# Side-chain replacements in a minibinder against phospholipase A2

The target is phospholipase A2 from Engystomops pustulosus.

Target sequence: MVLEVLNRRVSDFNFYGCQCGFGFGRQIVDGIDRCCYELRCCMTPFRTDKCRPQEVSFYYTYRNGTITCDDEDKSGCARKSCECAREAVLCFMGQNFSNLNAKYFFLALCDRGRLPC

Starting binder sequence: GIYVLDIYVEDGVLIVDVRDEDGNRFRQRFPTSDVMNLSIRGFARRLRAAVEEARSKGEYDDEPLGEDPVEVDIEEFDALDVLASAKVR

Structure prediction before any mutation:
């Protein structure tokens, strides 16, 4: 999804800002970082021992700039995980990626703790 | 399992406060140079190994918890991993 839509690797976002790494930090430094916060908060309400969004396989179609989640059960783990991933990728599309905020977490500028959802 | 209570950078060192399922506390330190080029999963494996070693040696931490402690399962550490689970139909 990320490579096809954004022409970027998921690893390009590792430790970006405060929210795109460990999810620890009480700041949002830019639009990309806000997208990472929103992704975590999208998954939090439905994440359980039986639904792990990072481990579930889900299906999507990307055509003419449109991302469609293809899992039929709208209340299922796969569908909800796809919808969160779709929202995150659409959020990233609307933002500028700043090389200054790549690996930002290691600058020790993130306040301790986590932003609540 | 292992639960991360806090993680932050101070003076070029990544500091990680964790607990195990039995409530044992551990504080692990990593030079940021050793971590910044790892994947988040790669770091989680290294952290688990360090905690297991400290547990085997009885090297526990007794520092008080912060005001609003969080508990993040190390298996849920990387929110971006959901983006890797996507499959094209």
């Amino acid at each position: 999804m990320v490579l096809e839509v954004l022409n970027r690797r998921v690893s390009d976002f590792n430790f970006y800002g405060c929210q795109c790494g460990f999810g620890f930090g009480r700041q949002i430094v830019d639009g990309i970082d806000r997208c990472c916060y929103e992704l975590r908060c999208c998954m939090t309400p439905f994440r359980t021992d039986k639904c792990r969004p990072q481990e579930v396989s889900f299906y999507y179609t990307y055509r003419n700039g449109t991302i469609t989640c293809d899992d039929e059960d709208k209340s299922g783990c796969a569908r909800k995980s796809c919808e969160c991933a779709r929202e995150a990728v659409l959020c990233f599309m609307g933002q500028n990626f700043s090389n200054l905020n790549a690996k930002y977490f290691f600058l020790a500028l993130c306040d301790r703790g986590r932003l609540p959802c | 399992g292992i639960y991360v209570l806090d993680i932050y950078v101070e003076d070029g060192v990544l500091i990680v406060d964790v607990r195990d399922e039995d409530g044992n506390r551990f504080r692990q330190r990593f030079p940021t140079s050793d971590v910044m080029n790892l994947s988040i999963r790669g770091f989680a494996r290294r952290l688990r190994a360090a905690v297991e070693e400290a547990r085997s040696k009885g090297e526990y931490d007794d520092e008080p918890l912060g005001e609003d402690p969080v508990e993040v399962d190390i298996e849920e550490f990387d929110a971006l991993d959901v983006l890797a689970s996507a499959k094209v139909r």

All structures and binding effects described here are computed, and none has been measured.

## Asp17Gln, Glu76Trp and Phe77Trp

In the starting binder, the first parent, Asp17 grazes target Arg112, while helix residues Glu76 and Phe77 rest on target Arg47 and Phe22, respectively. With all three replaced, predicted binding is essentially unchanged. Trp76 spreads over the target's Arg47, Thr48, Asp49 and Arg52, and Trp77 hydrogen-bonds to the Phe22 backbone. The added contact brings no net benefit, and the parent stays.

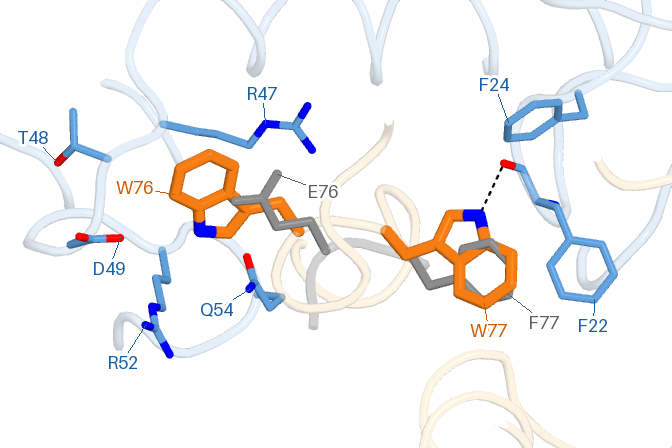
Glu76Trp and Phe77Trp near target Phe22, Arg47 and Arg52, with old side chains gray, new ones orange and target residues blue. These views use one predicted model apiece and draw its polar contacts as dashes; the text follows the consensus of the predictions, so the two can differ.

## Ala79Trp

Ala79, in the binder's third helix, touches target Arg40. Tryptophan comes out ahead in the prediction, and this variant becomes the parent. The new side chain packs against the target's Cys36, Leu39, Arg40 and Met43 and hydrogen-bonds to the Gly21 backbone. The indole probably fills a largely nonpolar space that alanine leaves empty, while finding a partner for its NH.

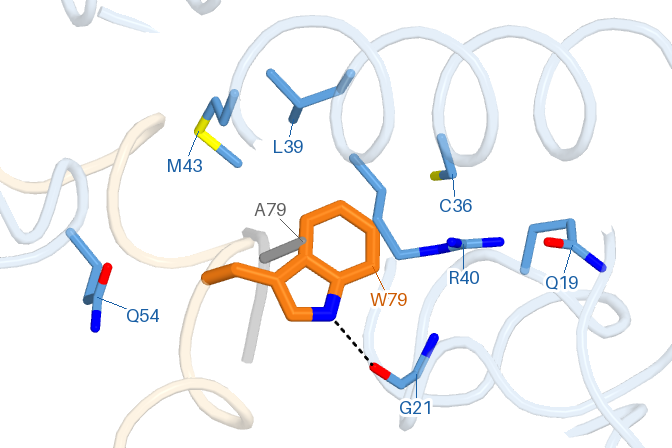
Ala79Trp with target Gly21, Cys36, Leu39, Arg40 and Met43.

## Leu5Lys, Ile40Val and Leu80Gln

Binder Leu5 only brushes target Phe24. Ile40 lies against the target's Phe15, Gly21 and Phe22, and Leu80 against its Phe13 and Cys20. Computed binding goes down, so the parent is kept. Val40 retains its partners, whereas Gln80 gives up Phe13 and hydrogen-bonds to the target backbone at Cys20 and Gly21. Trading nonpolar packing for polar contacts may be costly, although no replacement is tested alone.

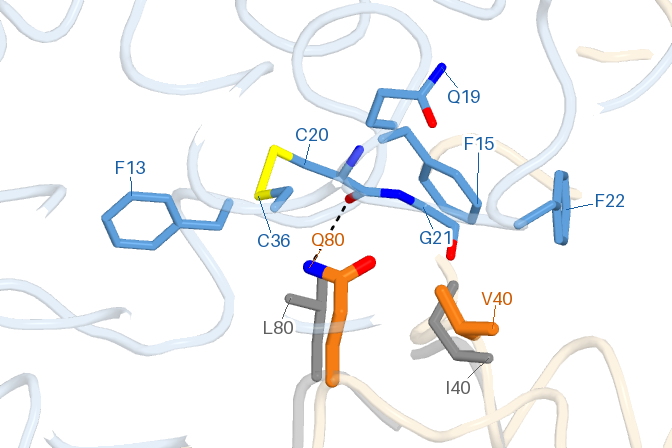
Leu80Gln and Ile40Val with target Phe13, Phe15, Cys20, Gly21 and Phe22.

## Glu67Ile, Ser85Lys and Val88Lys

The binder's Glu67, in a loop, and Val88, in its last strand, have no lasting target contacts. Its Ser85 hydrogen-bonds to the backbone of target Gln54. Predicted binding is improved, and all three replacements pass into the new parent.

Ile67 now leans on target Arg112, and Lys88 packs on target Tyr60 while forming a salt bridge with Glu4. Lys85 runs along the target from Gln54 to Phe58, pairing backbone to backbone with the latter. Each could contribute, and this variant cannot apportion the gain.

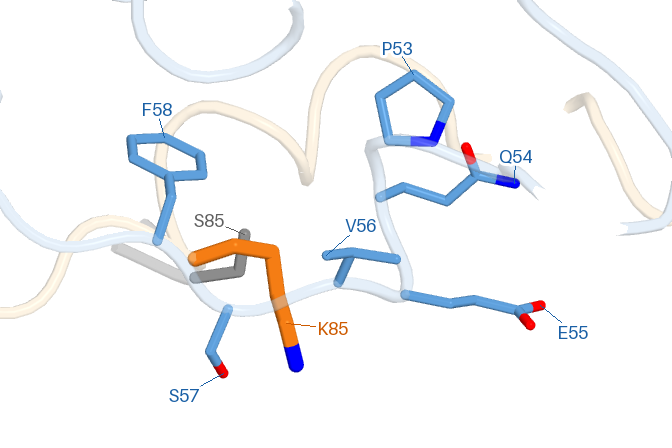
Ser85Lys beside the target segment from Pro53 to Phe58.

## Asp81Leu

Asp81, in the binder's third helix, scarcely reaches target Gln54. Leucine leaves predicted binding about the same and is not adopted. Its contact is equally faint, suggesting that this side chain is too peripheral for its charge to matter much.

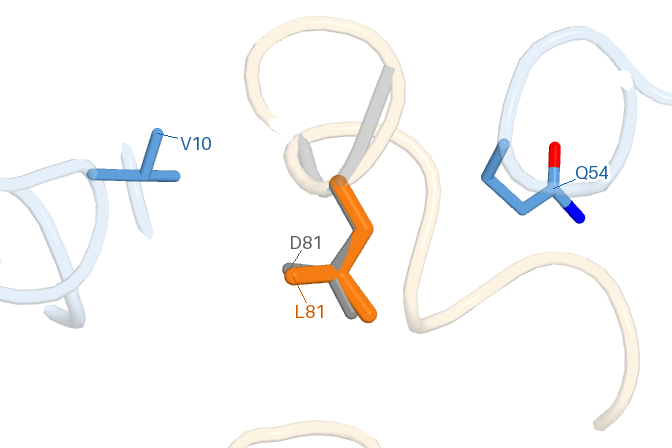
Asp81Leu with target Val10 and Gln54.

## Thr32Ile, Ile40Met and Leu83Tyr

Binder Thr32 contacts target Phe106, and Ile40 contacts target Asn14, Phe15 and Gly21. Binder Leu83 nestles among the target's Val2, Val10, Leu39, Ala85 and Phe92. This variant comes out behind in the prediction and is dropped.

Ile32 keeps its partner, and Met40 exchanges Asn14 for Phe22. Tyr83 hydrogen-bonds to the target's Ala85 backbone but loses Leu39 and Phe92. A rigid, polar-tipped ring may fit this nonpolar pocket less well than leucine, though the other replacements could share responsibility.

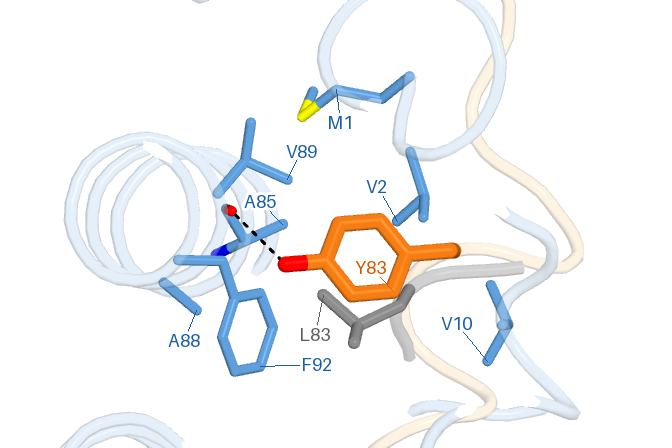
Leu83Tyr with target Met1, Val2, Val10, Ala85, Val89 and Phe92.

## Thr32Ala

Thr32, in the binder's first helix, sits against target Phe106. With alanine alone, computed binding holds level and the parent stays. The methyl group still reaches the ring, so threonine's hydroxyl and branching appear dispensable.

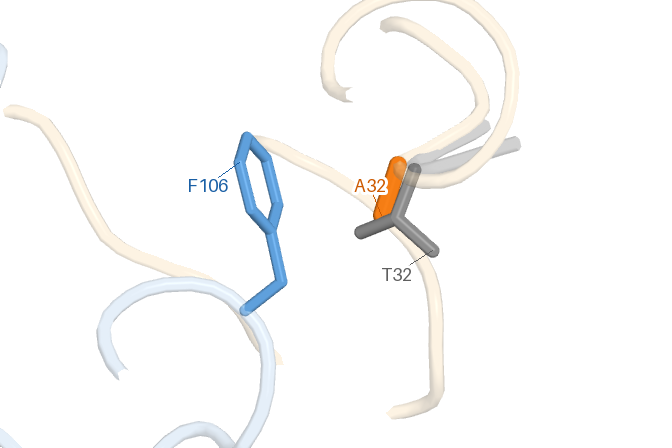
Thr32Ala next to target Phe106.

## Leu14Phe

From the binder's second strand, Leu14 touches target Phe22 and Phe105. Phenylalanine is predicted to impair binding, so leucine remains. The ring also reaches target Phe106, but the backbone of binder Met36 loses its hydrogen bond to target Lys103. The extra bulk may nudge neighboring parts of the interface out of place.

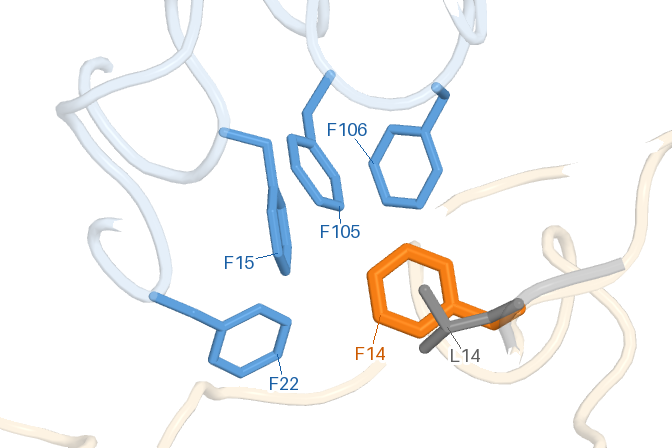
Leu14Phe among target Phe15, Phe22, Phe105 and Phe106.

## Leu38Tyr

Binder loop residue Leu38 makes only glancing contact with target Phe15. Predicted binding is unchanged with tyrosine, which is not retained. The larger side chain engages Phe15 no more firmly, so this position seems to offer little additional packing.

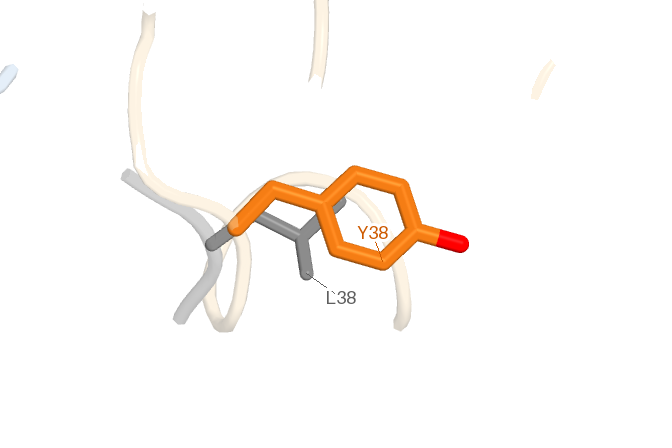
Leu38Tyr, with no target residue near enough to be drawn.

## Leu5Lys, Val9Ile and Phe43Arg

Binder Leu5 skims target Phe24, while Val9 meets the target's Phe105, Phe106 and Ala108. Phe43, in the binder's second helix, rests on target Phe22. Together the replacements reduce predicted binding, and the parent stands.

Lys5 and Ile9 keep the old contacts. Arg43 hydrogen-bonds to target Asn14 and the Cys20 and Gly21 backbones, while binder Ile40 loses target Phe15 and Gly21. Arginine may displace its neighbor and be costly to strip of water here, but its effect is not isolated.

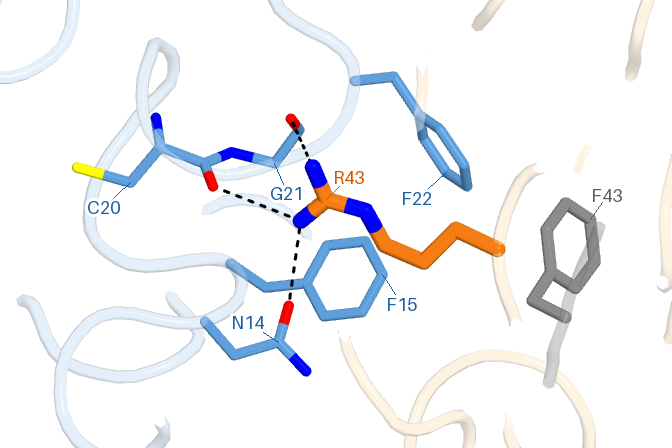
Phe43Arg with target Asn14, Phe15, Cys20, Gly21 and Phe22.

## Ile7Tyr

Ile7, in the binder's first strand, packs against target Phe22 and Phe24. Tyrosine comes out far behind in the prediction and is discarded. It touches target Phe24 and Phe105 but leaves Phe22. Binder Val9 loses Phe105, and the backbone of binder Leu65 loses its hydrogen bond to target Arg112. The ring is probably too bulky for this site, disturbing the packing around it.

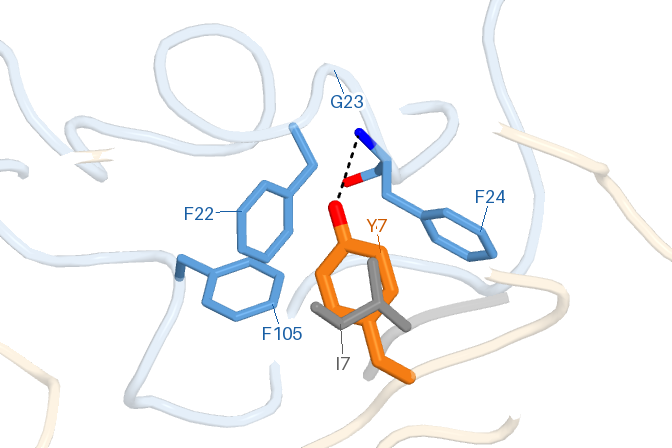
Ile7Tyr with target Phe22, Gly23, Phe24 and Phe105.

## Lys85Glu

The binder's Lys85 follows target residues Gln54 to Phe58, including the acidic Glu55. Computed binding goes down with glutamate, and lysine is kept. Glu85 touches only Gln54, and the backbone pairing with Phe58 disappears. Repulsion from Glu55 and a shorter side chain are plausible causes. This supports lysine over glutamate without showing that lysine drove the earlier gain over serine.

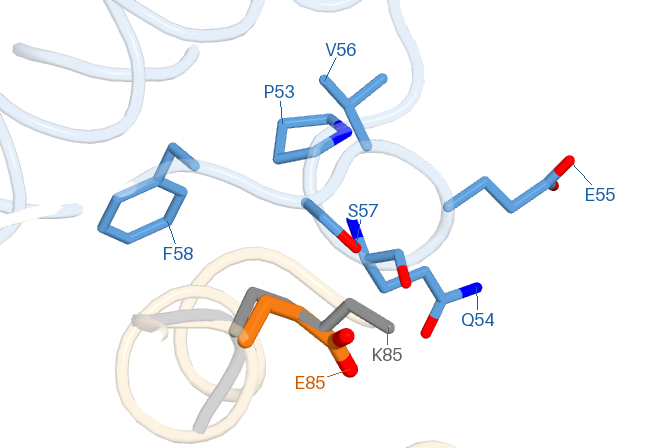
Lys85Glu alongside target Gln54, Glu55, Val56, Ser57 and Phe58.

## Phe77Leu

In the parent, Phe77 contacts both Phe22 and Phe24 of the target. Leucine is predicted to improve binding, making this variant the new parent. Leu77 touches only Phe22, but binder Ile7 gains target Phe105, and binder Arg41 hydrogen-bonds to the target's Gln54 backbone. The local contacts alone do not explain the gain; a smaller side chain may let the surrounding surfaces settle. Tryptophan here, tried with other replacements, brought no net predicted benefit.

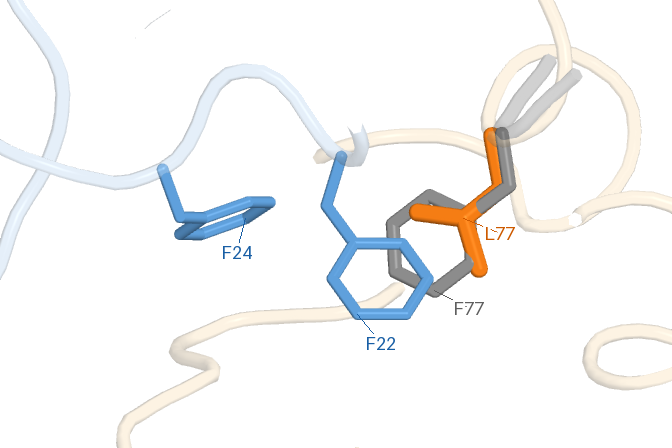
Phe77Leu with target Phe22 and Phe24.

## Ile7Met, Asp78Phe and Ala86Ser

Binder Ile7 now contacts target Phe22, Phe24 and Phe105. Asp78 hydrogen-bonds to target Gln54, and Ala86 lies against target Met1, Phe58 and Tyr60. The combination leaves predicted binding much as it was and is not carried forward. Met7 loses Phe105, Phe78 keeps only packing against Gln54, and Ser86 hydrogen-bonds to the Met1 backbone. These changes may each be minor, or they may cancel.

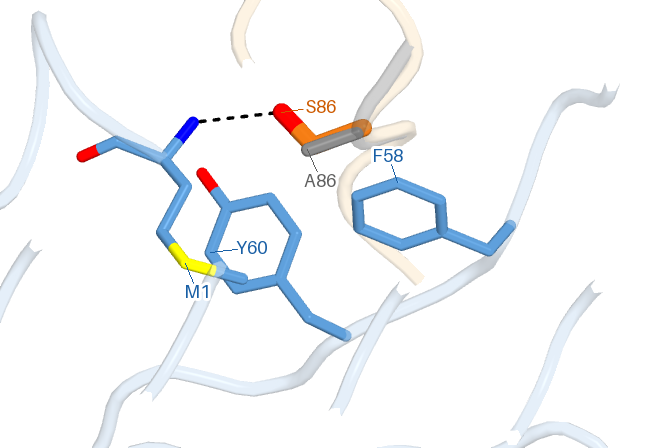
Ala86Ser with target Met1, Phe58 and Tyr60.

## Lys87Ile

Lys87, in the binder's last strand, packs on target Ser57 and Tyr59 and pairs with the backbone of Phe58 and Tyr60. Isoleucine makes no appreciable difference to computed binding, so lysine stays. All these contacts survive, as is reasonable for strand pairing, which relies on main-chain atoms that both residues share.

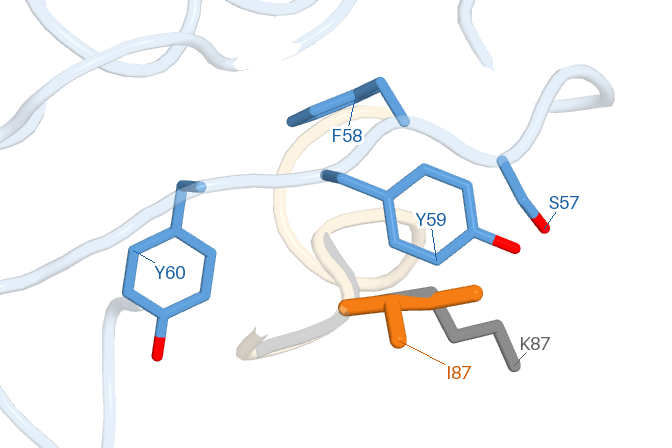
Lys87Ile along target Ser57, Phe58, Tyr59 and Tyr60.

## Ile7Ala

This variant shortens binder Ile7, which lies among target Phe22, Phe24 and Phe105. Predicted binding is about unchanged, and the parent is retained. Alanine loses Phe105 but still touches Phe22 and Phe24. Taken with the methionine and tyrosine variants, this suggests that the site accepts small or flexible side chains much more readily than a rigid ring.

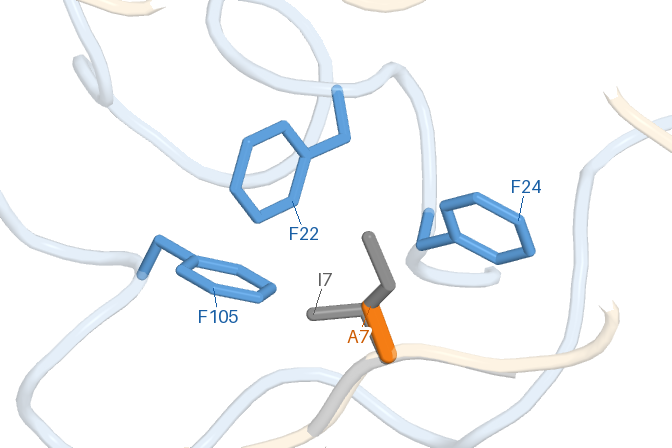
Ile7Ala with target Phe22, Phe24 and Phe105.

## Trp79Pro

Binder Trp79 packs on the target's Gly23, Cys36, Leu39, Arg40 and Met43 and hydrogen-bonds to its backbone at Gly21 and Phe22. With proline, predicted binding is reduced, so tryptophan stays. Pro79 merely grazes the pocket, has no NH to donate and may strain the helix. As with alanine, a small residue apparently leaves useful space unfilled.

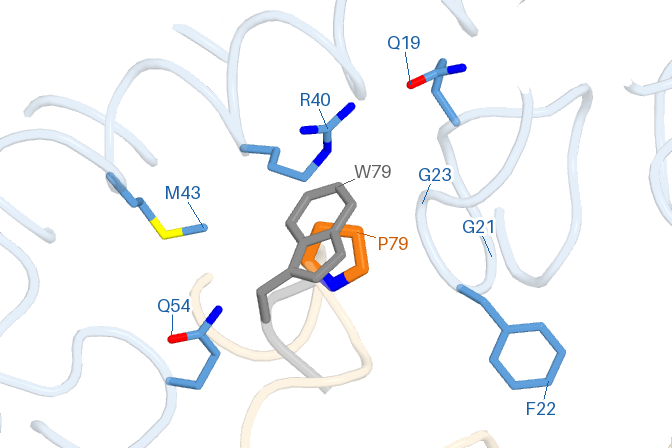
Trp79Pro with target Gly21, Phe22, Gly23, Arg40 and Met43.

## Glu76Asp

The binder's Glu76 forms salt bridges with target Arg47 and Arg52 and a hydrogen bond with Gln54. Aspartate comes out level in the prediction and is not adopted. It preserves these polar contacts, although neighboring binder Glu75 loses its salt bridge to Arg52. The long, flexible arginines can probably adjust to a shorter acid.

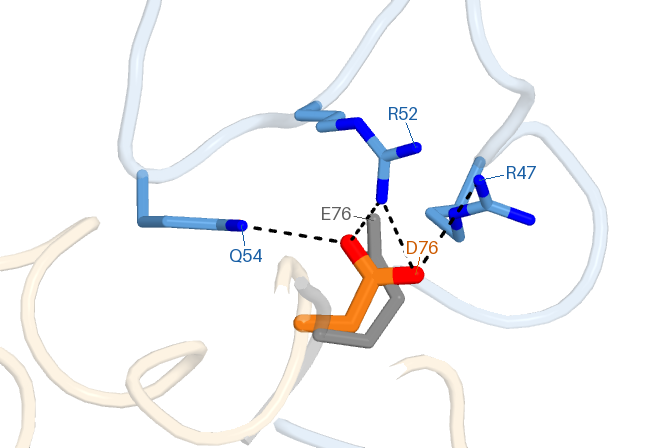
Glu76Asp with target Arg47, Arg52 and Gln54.

## Glu75Gly

Binder Glu75 forms a salt bridge with target Arg52 but also lies near the like-charged Glu55. Computed binding is essentially unaffected by glycine, and the parent stays. Gly75 makes backbone hydrogen bonds to target Arg52 and Gln54. Removing the carboxylate eliminates both an attraction and a repulsion, which may roughly balance.

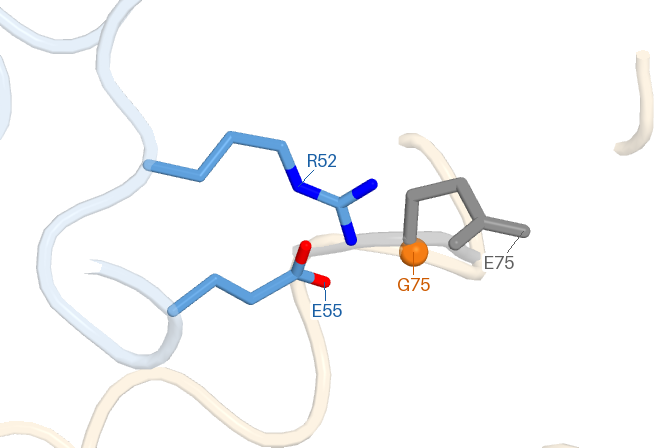
Glu75Gly with target Arg52 and Glu55.

## The resulting design and what the target favors

The best design carries Glu67Ile, Phe77Leu, Ala79Trp, Ser85Lys and Val88Lys, and comes out far ahead of the starting binder in the prediction.

Final binder sequence: GIYVLDIYVEDGVLIVDVRDEDGNRFRQRFPTSDVMNLSIRGFARRLRAAVEEARSKGEYDDEPLGIDPVEVDIEELDWLDVLAKAKKR

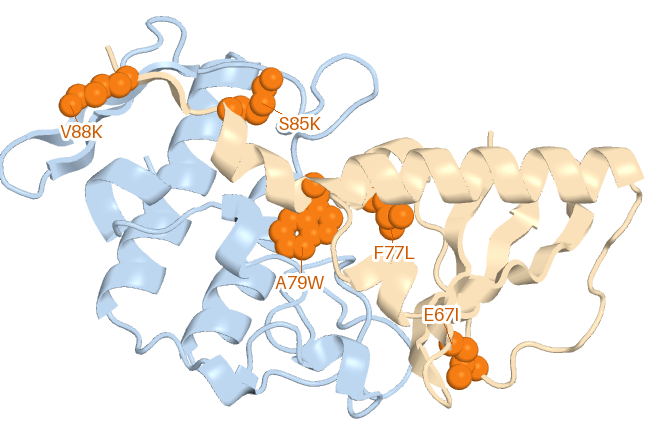
The whole final complex, with the target pale blue, the binder pale orange and side chains that differ from the start as orange spheres.

The predictions most clearly favor a large aromatic side chain at binder position 79, where tryptophan packs against target Cys36, Leu39, Arg40 and Met43 and hydrogen-bonds to nearby backbone. Around the target's Phe22, Phe24 and Phe105, they favor restraint: leucine at binder positions 14 and 77, and a nonaromatic, nonpolar residue at 7. Keeping binder Ile40, Phe43, Leu80 and Leu83 also looks prudent, though that evidence comes only from combined replacements.

Along the target strand from Phe58 to Tyr60, the favored design pairs backbones, with lysine at binder position 85 near target Glu55. It also places Lys88 by target Glu4 and Ile67 against target Arg112, a set whose benefit is predicted only jointly. Binder positions 32, 38, 75, 76, 81 and 87 tolerate the single replacements tried.

The predictions argue against tyrosine at binder position 7 above all, and also against phenylalanine at 14, proline at 79 and glutamate at 85. Added hydrogen bonds do not reliably improve computed binding when existing nonpolar packing is lost with them.